# Questions for an Acid-Rich Groove: A Nanobody Meets an SRPBCC Domain

How does a small protein hold a surface that is greasy in one place and negatively charged in the next? Aromatic and aliphatic side chains there favor nonpolar partners, acidic ones favor positive charge or hydrogen-bond donors, and exposed backbone wants polar company. A binder has to answer all three at once, with a few loops.

The target is an SRPBCC domain-containing protein from Pseudomonadota, and the sequence used may be one domain of it. The binder is a nanobody, a single antibody domain that makes contact largely through three loops, CDR1, CDR2 and CDR3. Residues are numbered sequentially along each chain.

Target sequence: MEFFAQVPAPAATPEQLQTLLTIADLPRWCASLYAVRRANGQRGEIETLWGVFEVTREPIRGGVRFSLPGCPNAFTWSVTTGLPPEPGTIVVHATINRTGHDPDFIESIETFVSDWGTGLRQGLTG

Starting nanobody: QVQLVETGGGLVQPGGSLRLSCTASGFTISGYAMTWYRQAPGKQRELVAVIFRRGTFANYTDSVRGRFTISRDNTKNMVYLQMNSLKPEDTAVYYCNVYNDNSWGQGTQVTVSS

Predicted starting complex, target first:
């Protein structure tokens, strides 16, 4: 399943996203990410609305990808910009390894991507 | 008028239990994820628990996991927090809210002391 949030941000660049969106700063960008227990380079441990998970970070074309390698739903999300068809828009894209799930769990992922959208609007534009 | 009223706080000994209630009026909670927050003196307000619309998914901050249970009754327009094995560190004002809302009620005081 896929989940999206989009933020108009014509001044944002992929390099800016790669600089700002670190594991250590995740709670500043997303209210669903409550705390960072540890951060060491591209790996860490975070408290989320789903519990405590190891997190990995990967710079990718357009921005950054984060993954929860211990999650049974293979949860991963990216934050990217500068890409067609809408290069002036930041895209938050999250996925799980199922085509359906508990409706409340699906709502929790929708909440997560919405929280990213809010954090990006507040942190990049103002 | 939209309102959330917290009740059920009080003074309890360590190891004791309390059940907090949150009564909503002026809207129906069935459309929203609901939360409990707490604020201890001199500390920032912190999330304690969240429960999603149908009550089938909930989560907790680590310090209360296994001791506290959030639940909801959409037909009564109520949210609950069952608090077991209470510790002095649980002493705080507890607030019920809609997830990500910035409006706060008066809360209910929980004091855990011998």
């Amino acid at each position: 399943m896929e989940f999206f949030a989009q933020v108009p941000a014509p001044a944002a660049t992929p390099e800016q996203l790669q600089t700002l969106l670190t594991i250590a700063d995740l709670p500043r960008w997303c209210a669903s990410l409550y705390a960072v227990r540890r951060a060491n380079g591209q790996r860490g441990e975070i408290e989320t609305l789903w519990g405590v998970f190891e997190v990995t970070r990967e710079p990718i074309r357009g921005g950054v990808r984060f993954s929860l390698p211990g999650c049974p739903n293979a949860f991963t999300w990216s934050v990217t910009t500068g890409l067609p068809p809408e290069p002036g828009t930041i895209v938050v894209h999250a996925t799980i390894n199922r085509t359906g799930h508990d409706p409340d769990f699906i709502e929790s992922i929708e909440t997560f991507v919405s929280d990213w959208g809010t954090g990006l609007r507040q942190g990049l534009t103002g | 008028q939209v309102q959330l009223v917290e009740t059920g706080g009080g003074l309890v000994q360590p190891g004791g239990s309390l059940r907090l209630s949150c009564t909503a009026s002026g809207f129906t909670i069935s459309g929203y994820a609901m939360t409990w927050y707490r604020q201890a003196p001199g500390k920032q307000r912190e999330l304690v628990a969240v429960i999603f619309r149908r009550g089938t998914f909930a989560n907790y901050t680590d310090s209360v996991r296994g001791r506290f249970t959030i639940s909801r009754d959409n037909t009564k327009n109520m949210v609950y927090l069952q608090m077991n094995s209470l510790k002095p560190e649980d002493t705080a004002v507890y607030y019920c809210n809609v997830y990500n809302d910035n409006s706060w009620g008066q809360g209910t005081q929980v004091t855990v002391s011998s």

On the target, W50, F53 and F105 offer aromatic surface, while D102, D104, E107 and D115 supply negative charge. The model finds no trustworthy placement for the starting nanobody, so its contacts cannot be read. All structures and effects on binding here are computed, not measured: each verdict rests on how a structure prediction model scored the interface.

## 1. F52→Q

What happens when a large aromatic in CDR2 gives way to a polar amide? The substitution is F52→Q. With no reliable starting pose, what F52 touched is unknown.

Prediction: affinity is far higher, and the Q52 design becomes the current lead. Now there is a pose to read. The Q52 side chain hydrogen-bonds to the backbone of target L49 and rests against target D104 and S108. A likely reason is polarity: glutamine can form that hydrogen bond, and phenylalanine's side chain cannot.

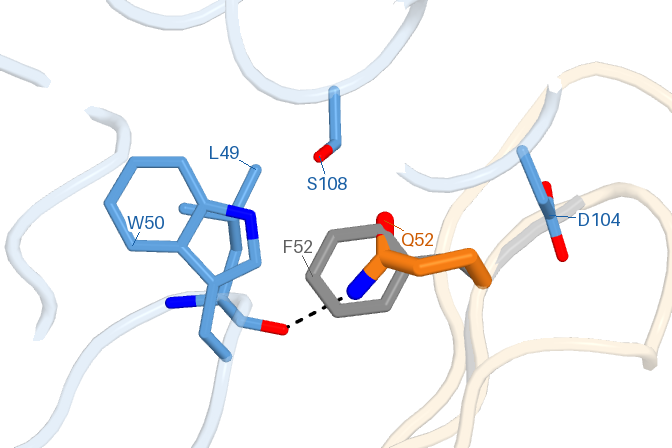
F52→Q in close-up, with the old side chain gray, the new one orange, and target residues L49, W50, D104 and S108 blue. Throughout, dashed lines are the polar contacts of just the one model drawn; only those that persist from model to model count as bonds in the text.

## 2. A33→F, N59→Y and N100→I

Can three loops take on more hydrophobic bulk together? In the current lead, A33 in CDR1 makes only slight contact with target Y34. N59, in CDR2, uses its side chain to hydrogen-bond to the backbone of target W50. N100, in CDR3, does the same with the backbone of target A31 and also lies against Y34.

Prediction: the modelled interaction gets far weaker, and the current lead stays. No reliable pose remains, so there are no new contacts to read. Isoleucine's side chain cannot replace N100's hydrogen bond, which may contribute, but the three effects cannot be separated.

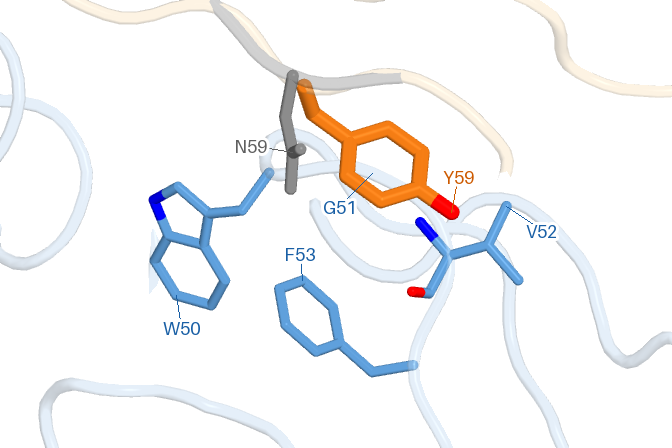
The N59→Y substitution near target residues W50, G51, V52 and F53.

## 3. F57→R

With so many acids nearby, would a positive charge serve better than an aromatic ring? F57, in CDR2, packs against target W50, D104 and F105, and its backbone hydrogen-bonds to D104.

Prediction: affinity is far lower, so F57 is kept. R57 reaches D102 and still touches F105, but the contacts with W50 and D104 are gone. Elsewhere, binder T35 gains contact with target Y34 and N59 with W50, while L47 loses V52 and Q52 loses S108. The added charge apparently does not repay the lost aromatic packing.

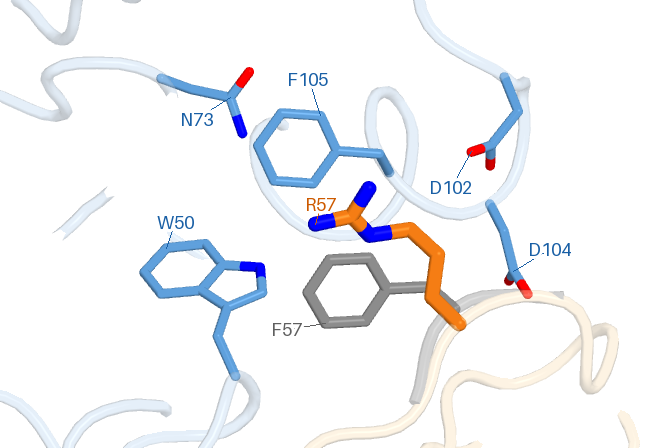
The F57→R substitution beside target residues W50, D102, D104 and F105.

## 4. A33→I

Is there room for a larger aliphatic side chain in CDR1? A33 makes only slight contact with target Y34, which might look like space to fill.

Prediction: the modelled interaction becomes much weaker, and A33 remains in the current lead. I33 does find a partner, target L49, and binder Y99 gains a hydrogen bond to the backbone of S32. But CDR2 and its flank pay: L47 loses its backbone hydrogen bond to target E47, Q52 its contact with S108, and F57 its packing on D104. The extra bulk may be what disturbs them.

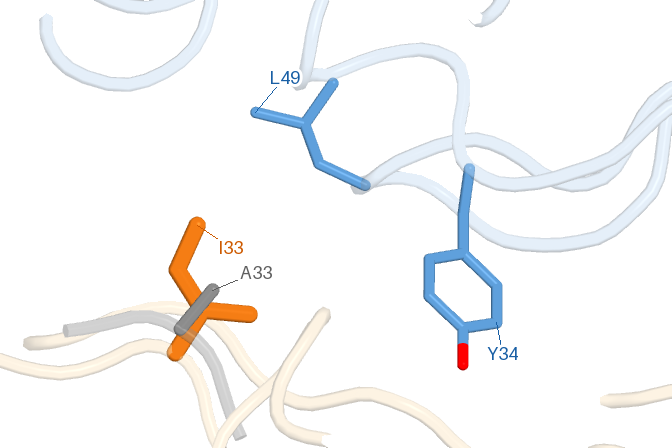
The A33→I substitution near target residues Y34 and L49.

## 5. V50→M, Q52→T and N59→L

Could CDR2 be rebuilt at three points at once? V50 packs against target L49, W50 and G51. Q52 hydrogen-bonds to the backbone of L49 and touches D104 and S108, while N59 hydrogen-bonds to the backbone of W50.

Prediction: affinity drops by a large margin, and the current lead is unchanged. The model no longer offers a dependable pose. Leucine's side chain cannot hydrogen-bond as N59's does, a plausible part of the loss, though the blame cannot be divided among the three.

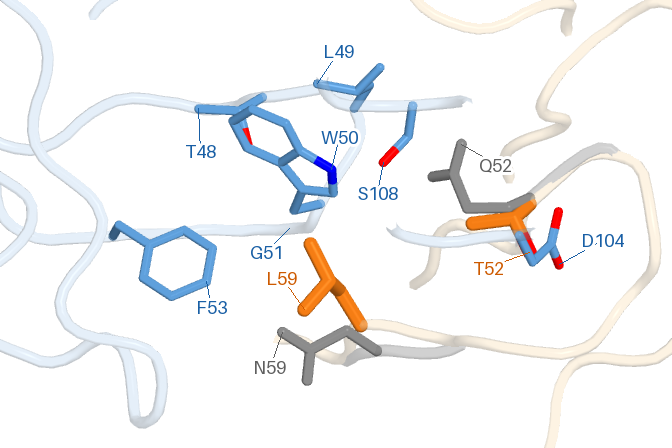
Q52→T and N59→L near target residues L49, W50, D104 and S108.

## 6. T56→N

Does one polar side chain substitute for another? T56, in CDR2, hydrogen-bonds to target D102 and D104, and its backbone also bonds to D104. Asparagine can hydrogen-bond too.

Prediction: far lower affinity, with no pose to trust, so T56 stays. Hydrogen-bonding ability alone clearly does not settle the matter. Asparagine is somewhat larger, which may count against it, but without reliable contacts the cause stays open.

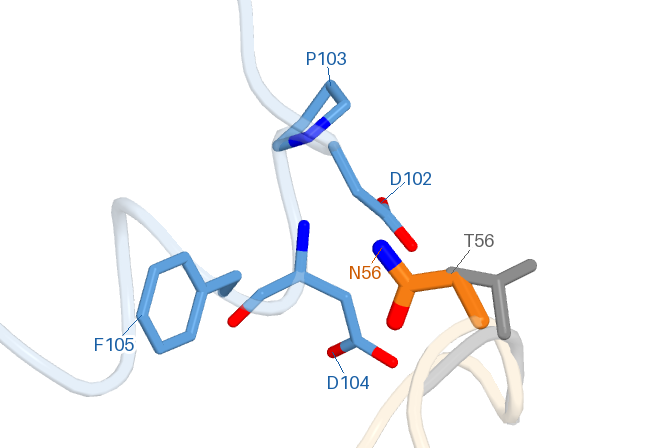
The T56→N substitution near target residues D102, D104 and F105.

## 7. F57→I

If position 57 wants something hydrophobic, must it be aromatic? F57 still packs against target W50, D104 and F105, with its backbone bonded to D104. Isoleucine keeps the greasy character but has no ring.

Prediction: the modelled interaction is much weaker, and the current lead keeps F57. The placement becomes unreliable, leaving no new contacts to compare. Together with the arginine result, this suggests that a flat aromatic ring suits the neighborhood of W50 and F105 better than either charge or branched aliphatic bulk.

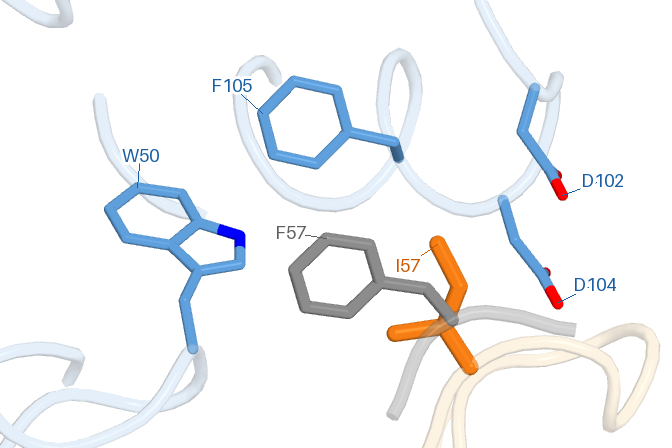
The F57→I substitution near target residues W50, D102, D104 and F105.

## 8. Y99→V

How much does a tyrosine in CDR3 contribute? Y99 hydrogen-bonds to target S32 and D115 and packs against T111. Valine is smaller and has no hydroxyl.

Prediction: affinity is lower, a clear loss but not a collapse, and Y99 is retained. V99 packs against target Y34 instead, and the listed tyrosine contacts disappear. The likely reason is that valine's nonpolar side chain cannot hydrogen-bond to S32 or D115.

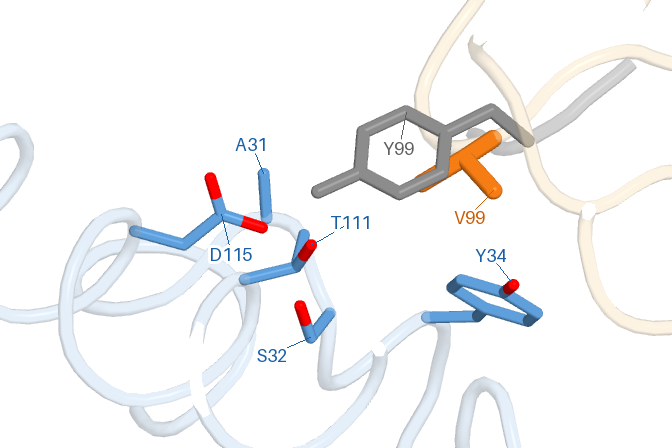
The Y99→V substitution near target residues S32, Y34, T111 and D115.

## 9. V50→Y

Would a large aromatic at position 50 cover more of the target? V50, in CDR2, sits against target L49, W50 and G51.

Prediction: the interaction weakens severely in the model, and V50 holds its place. No confident arrangement survives. Tyrosine is much larger than valine, so crowding is a reasonable inference, though no new contacts exist to confirm it.

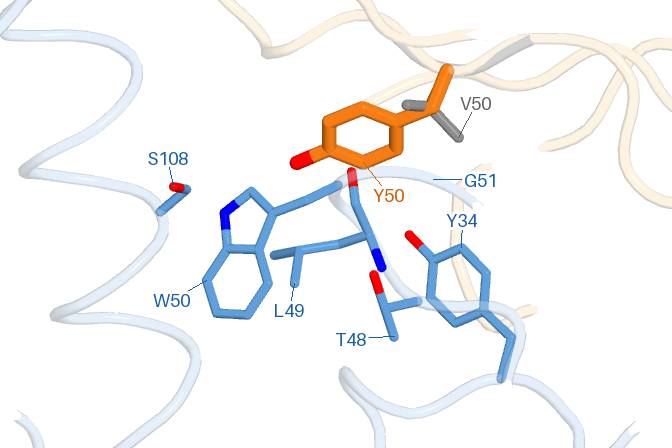
The V50→Y substitution near target residues Y34, L49, W50 and G51.

## 10. V50→S

If large is one extreme, what about small and polar? The same V50 contacts, with target L49, W50 and G51, are at stake.

Prediction: affinity is again far lower, and the current lead stands. This time a pose can be read, but it has shifted. S50 lies against target Y34. Binder T35 also meets Y34, Y37 hydrogen-bonds to E47, and Q52 trades its bond to the L49 backbone for one to the S108 backbone. L47 loses its backbone bond to E47 and its packing on V52. Serine probably offers too little nonpolar surface to hold the original arrangement.

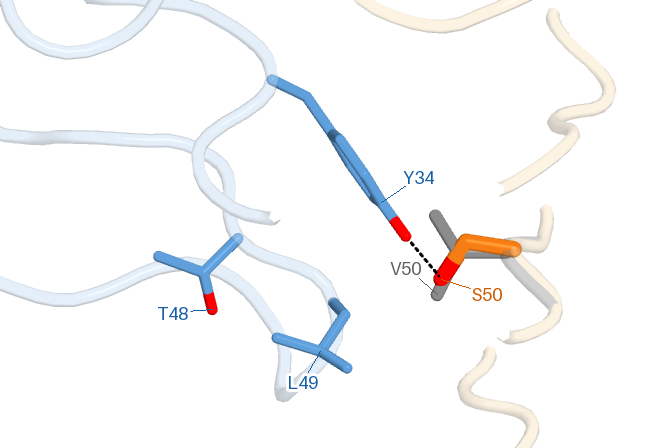
The V50→S substitution near target residues Y34, T48 and L49.

## 11. Y99→F

What if position 99 keeps its ring and gives up only the hydroxyl? Y99 has hydrogen bonds to target S32 and D115 to lose, along with its packing on T111.

Prediction: the modelled interaction gets far weaker, and Y99 stays. No reliable pose is left. Losing the hydroxyl fits a drop, but valine lacks it too and costs less, so the size of this loss remains unexplained.

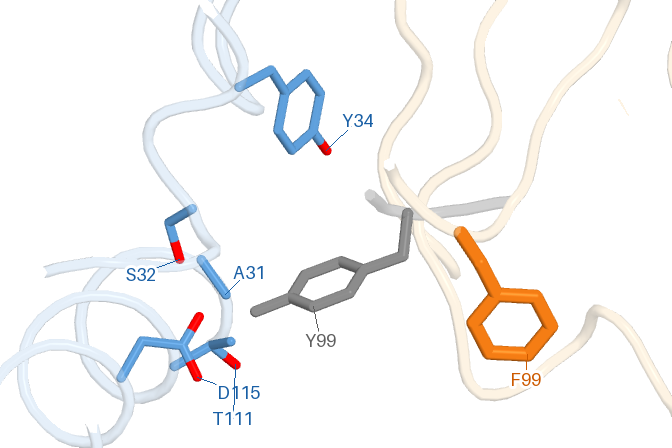
The Y99→F substitution near target residues S32, Y34, T111 and D115.

## 12. R53→N

Does an arginine matter if its listed contact comes from its backbone? R53, in CDR2, makes a backbone hydrogen bond to target D104. Asparagine also has a backbone, but no positive charge.

Prediction: affinity falls steeply, the pose is no longer dependable, and R53 remains. The contact alone does not explain this, since any residue might offer it. Losing positive charge near D104 and E107 is one plausible factor.

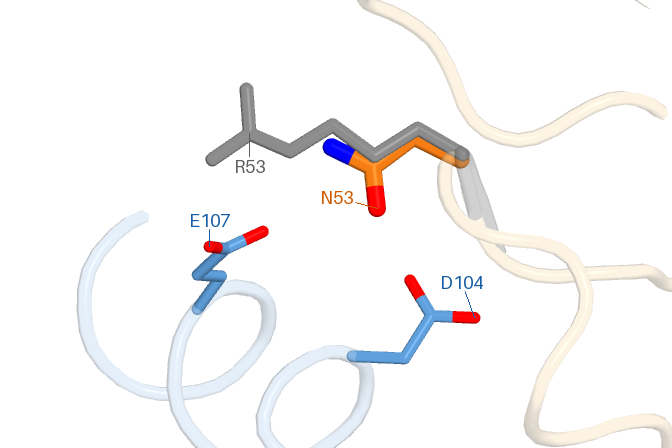
The R53→N substitution near target residues D104 and E107.

## 13. Y99→W

Could a larger aromatic, with a hydrogen-bonding group of its own, replace Y99? The tyrosine's partners are still target S32, D115 and T111.

Prediction: much lower affinity, without a trustworthy pose, so the current lead is untouched. Tryptophan's greater size may be hard to fit here, but size cannot be the whole story at this position, because phenylalanine fares badly as well.

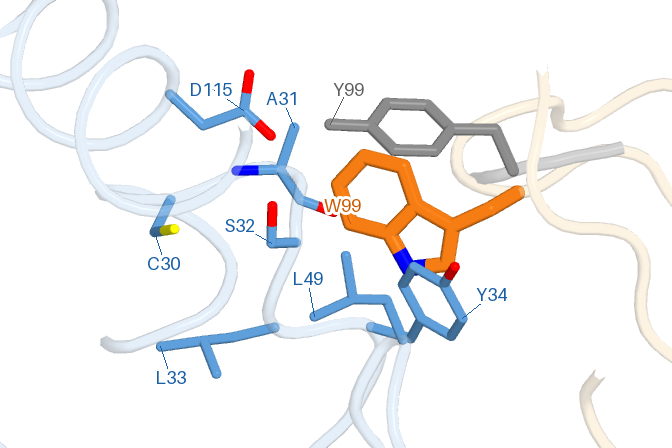
The Y99→W substitution near target residues A31, S32, Y34 and D115.

## 14. F57→Y

Suppose the ring at position 57 stays and gains a hydroxyl. F57 packs against target W50, D104 and F105, and its backbone bonds to D104.

Prediction: affinity is higher, and the design with Q52 and Y57 becomes the current lead. The contacts, however, are the same as before: W50, D104, F105 and the backbone bond to D104. They show that tyrosine preserves the arrangement, not why it scores better.

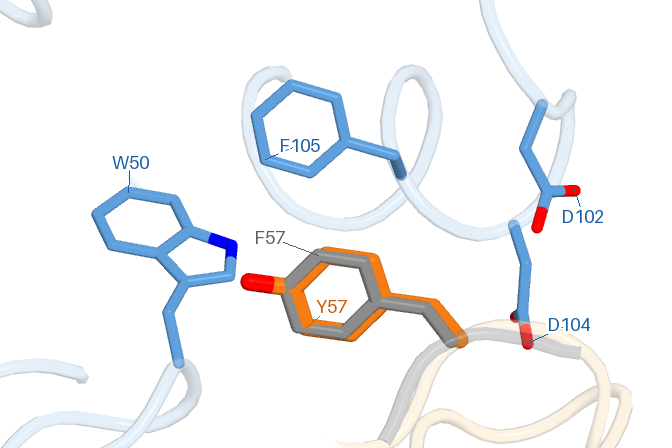
The F57→Y substitution near target residues W50, D102, D104 and F105.

## 15. G31→S, Q52→F and R54→Y

Can CDR2 exchange polar and charged groups for aromatics while CDR1 gains a hydroxyl? G31 has no steady target contact. Q52 hydrogen-bonds to the L49 backbone and touches D104 and S108. R54 packs on target D104, makes a backbone hydrogen bond to it, and forms a salt bridge with E107.

Prediction: the interaction is far weaker in the model, and the current lead survives intact. The pose cannot be trusted. Tyrosine cannot supply arginine's positive charge to E107, a likely contributor, but the trio does not reveal each member's share.

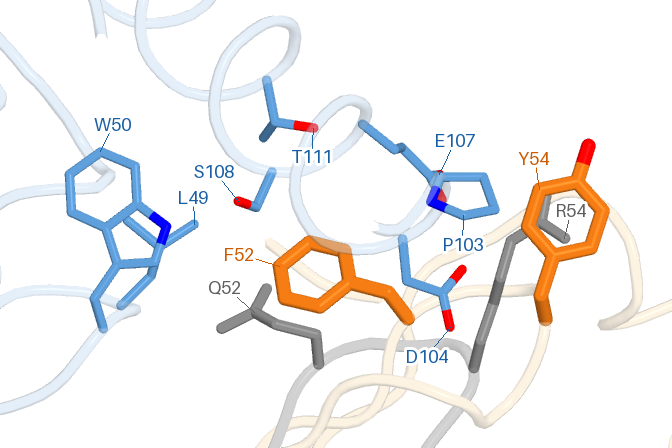
Q52→F and R54→Y near target residues L49, D104, E107 and S108.

## 16. R53→H, Y57→L and N100→V

What if three contact residues change at once? In the current lead, R53 hydrogen-bonds to target T111 as well as making its backbone bond to D104. Y57 packs on W50, D104 and F105 and has a backbone bond to D104. N100 bonds to the A31 backbone and packs on A31 and Y34.

Prediction: affinity is far lower, with no credible pose, so none of the three is adopted. Leucine removes the aromatic ring at 57, consistent with the earlier isoleucine result, but the combined loss cannot be assigned to it alone.

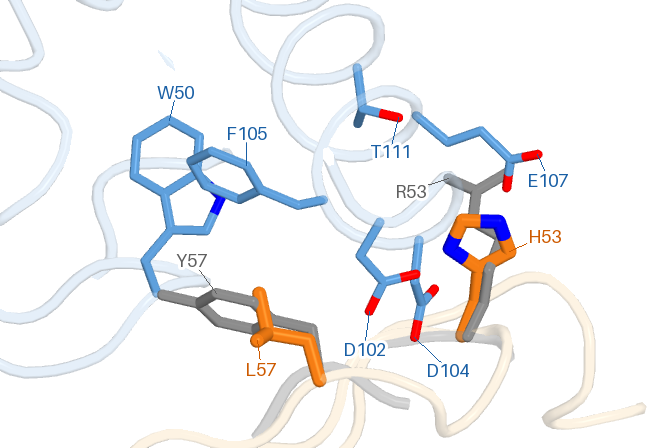
R53→H and Y57→L near target residues W50, D104, F105 and T111.

## 17. A33→P, T56→S and D101→N

Can a set of modest changes across all three loops help? A33 makes only slight contact with target Y34. T56 hydrogen-bonds to D102 and D104, with a further backbone bond to D104. D101, in CDR3, has no steady target contact.

Prediction: affinity is higher, and all three substitutions enter the current lead. P33 lightly meets Y34 and L49, S56 keeps every T56 hydrogen bond, and N101 still has no steady contact. Meanwhile Y99 loses its packing on T111, and N100 its bond to the A31 backbone. The contacts therefore do not explain the gain, and no single change can claim it.

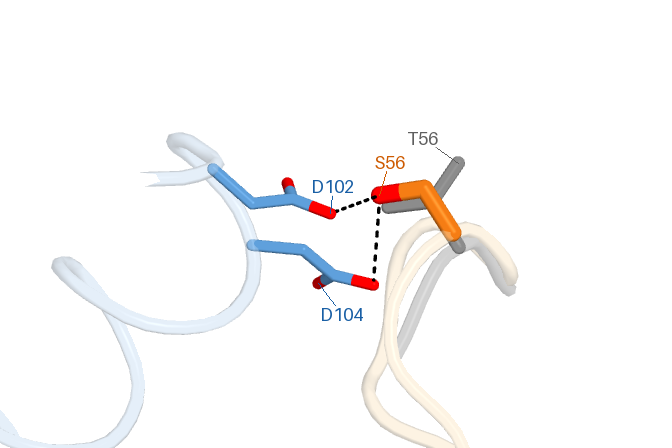
The T56→S substitution near target residues D102 and D104.

## What this target wants from a binder

The last lead is also the best design overall, with predicted affinity far higher than the start. It carries P33, Q52, S56, Y57 and N101.

Final nanobody: QVQLVETGGGLVQPGGSLRLSCTASGFTISGYPMTWYRQAPGKQRELVAVIQRRGSYANYTDSVRGRFTISRDNTKNMVYLQMNSLKPEDTAVYYCNVYNNNSWGQGTQVTVSS

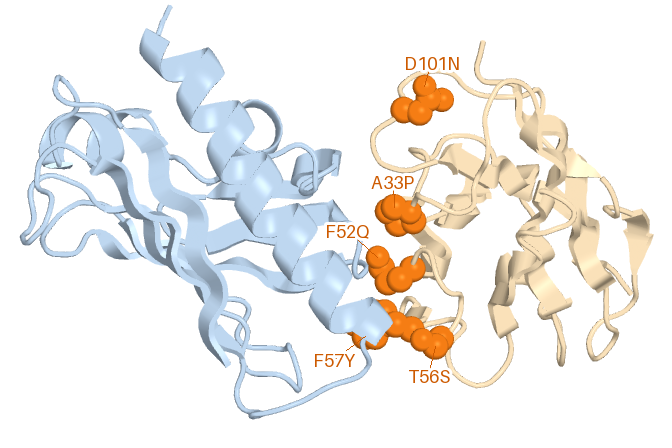
The whole final complex, with the target pale blue, the binder pale orange, and side chains that differ from the start shown as orange spheres.

The predictions favor a binder that leads with CDR2. At position 57 they favor an aromatic ring against target W50 and F105, tyrosine above phenylalanine; arginine and isoleucine both lose heavily. Position 50 favors valine's compact nonpolar shape, since tyrosine and serine each fail alone.

Polar positions are just as selective. Glutamine at 52 is strongly preferred to the original phenylalanine. At 56, threonine and serine both keep the hydrogen bonds to D102 and D104, while asparagine is disfavored; whether serine improves on threonine is unresolved. Arginine at 53 is favored over asparagine. R54, with its salt bridge to E107, and N59, bonded to the W50 backbone, look worth keeping, but were changed only in groups.

Around this core, L47 packs on E47, G51 and V52, and the backbone of G55 bonds to D104. In CDR3, tyrosine at 99 outperforms valine, phenylalanine and tryptophan, and in the final model it bonds to D115. N100 packs on A31 and Y34, though its own importance is untested. In CDR1, isoleucine at 33 is unfavorable, while proline is tolerated at least alongside its two companions.

What to avoid, then, is added bulk at 33 or 50, loss of the ring at 57, and the assumption that a similar side chain will do the same job.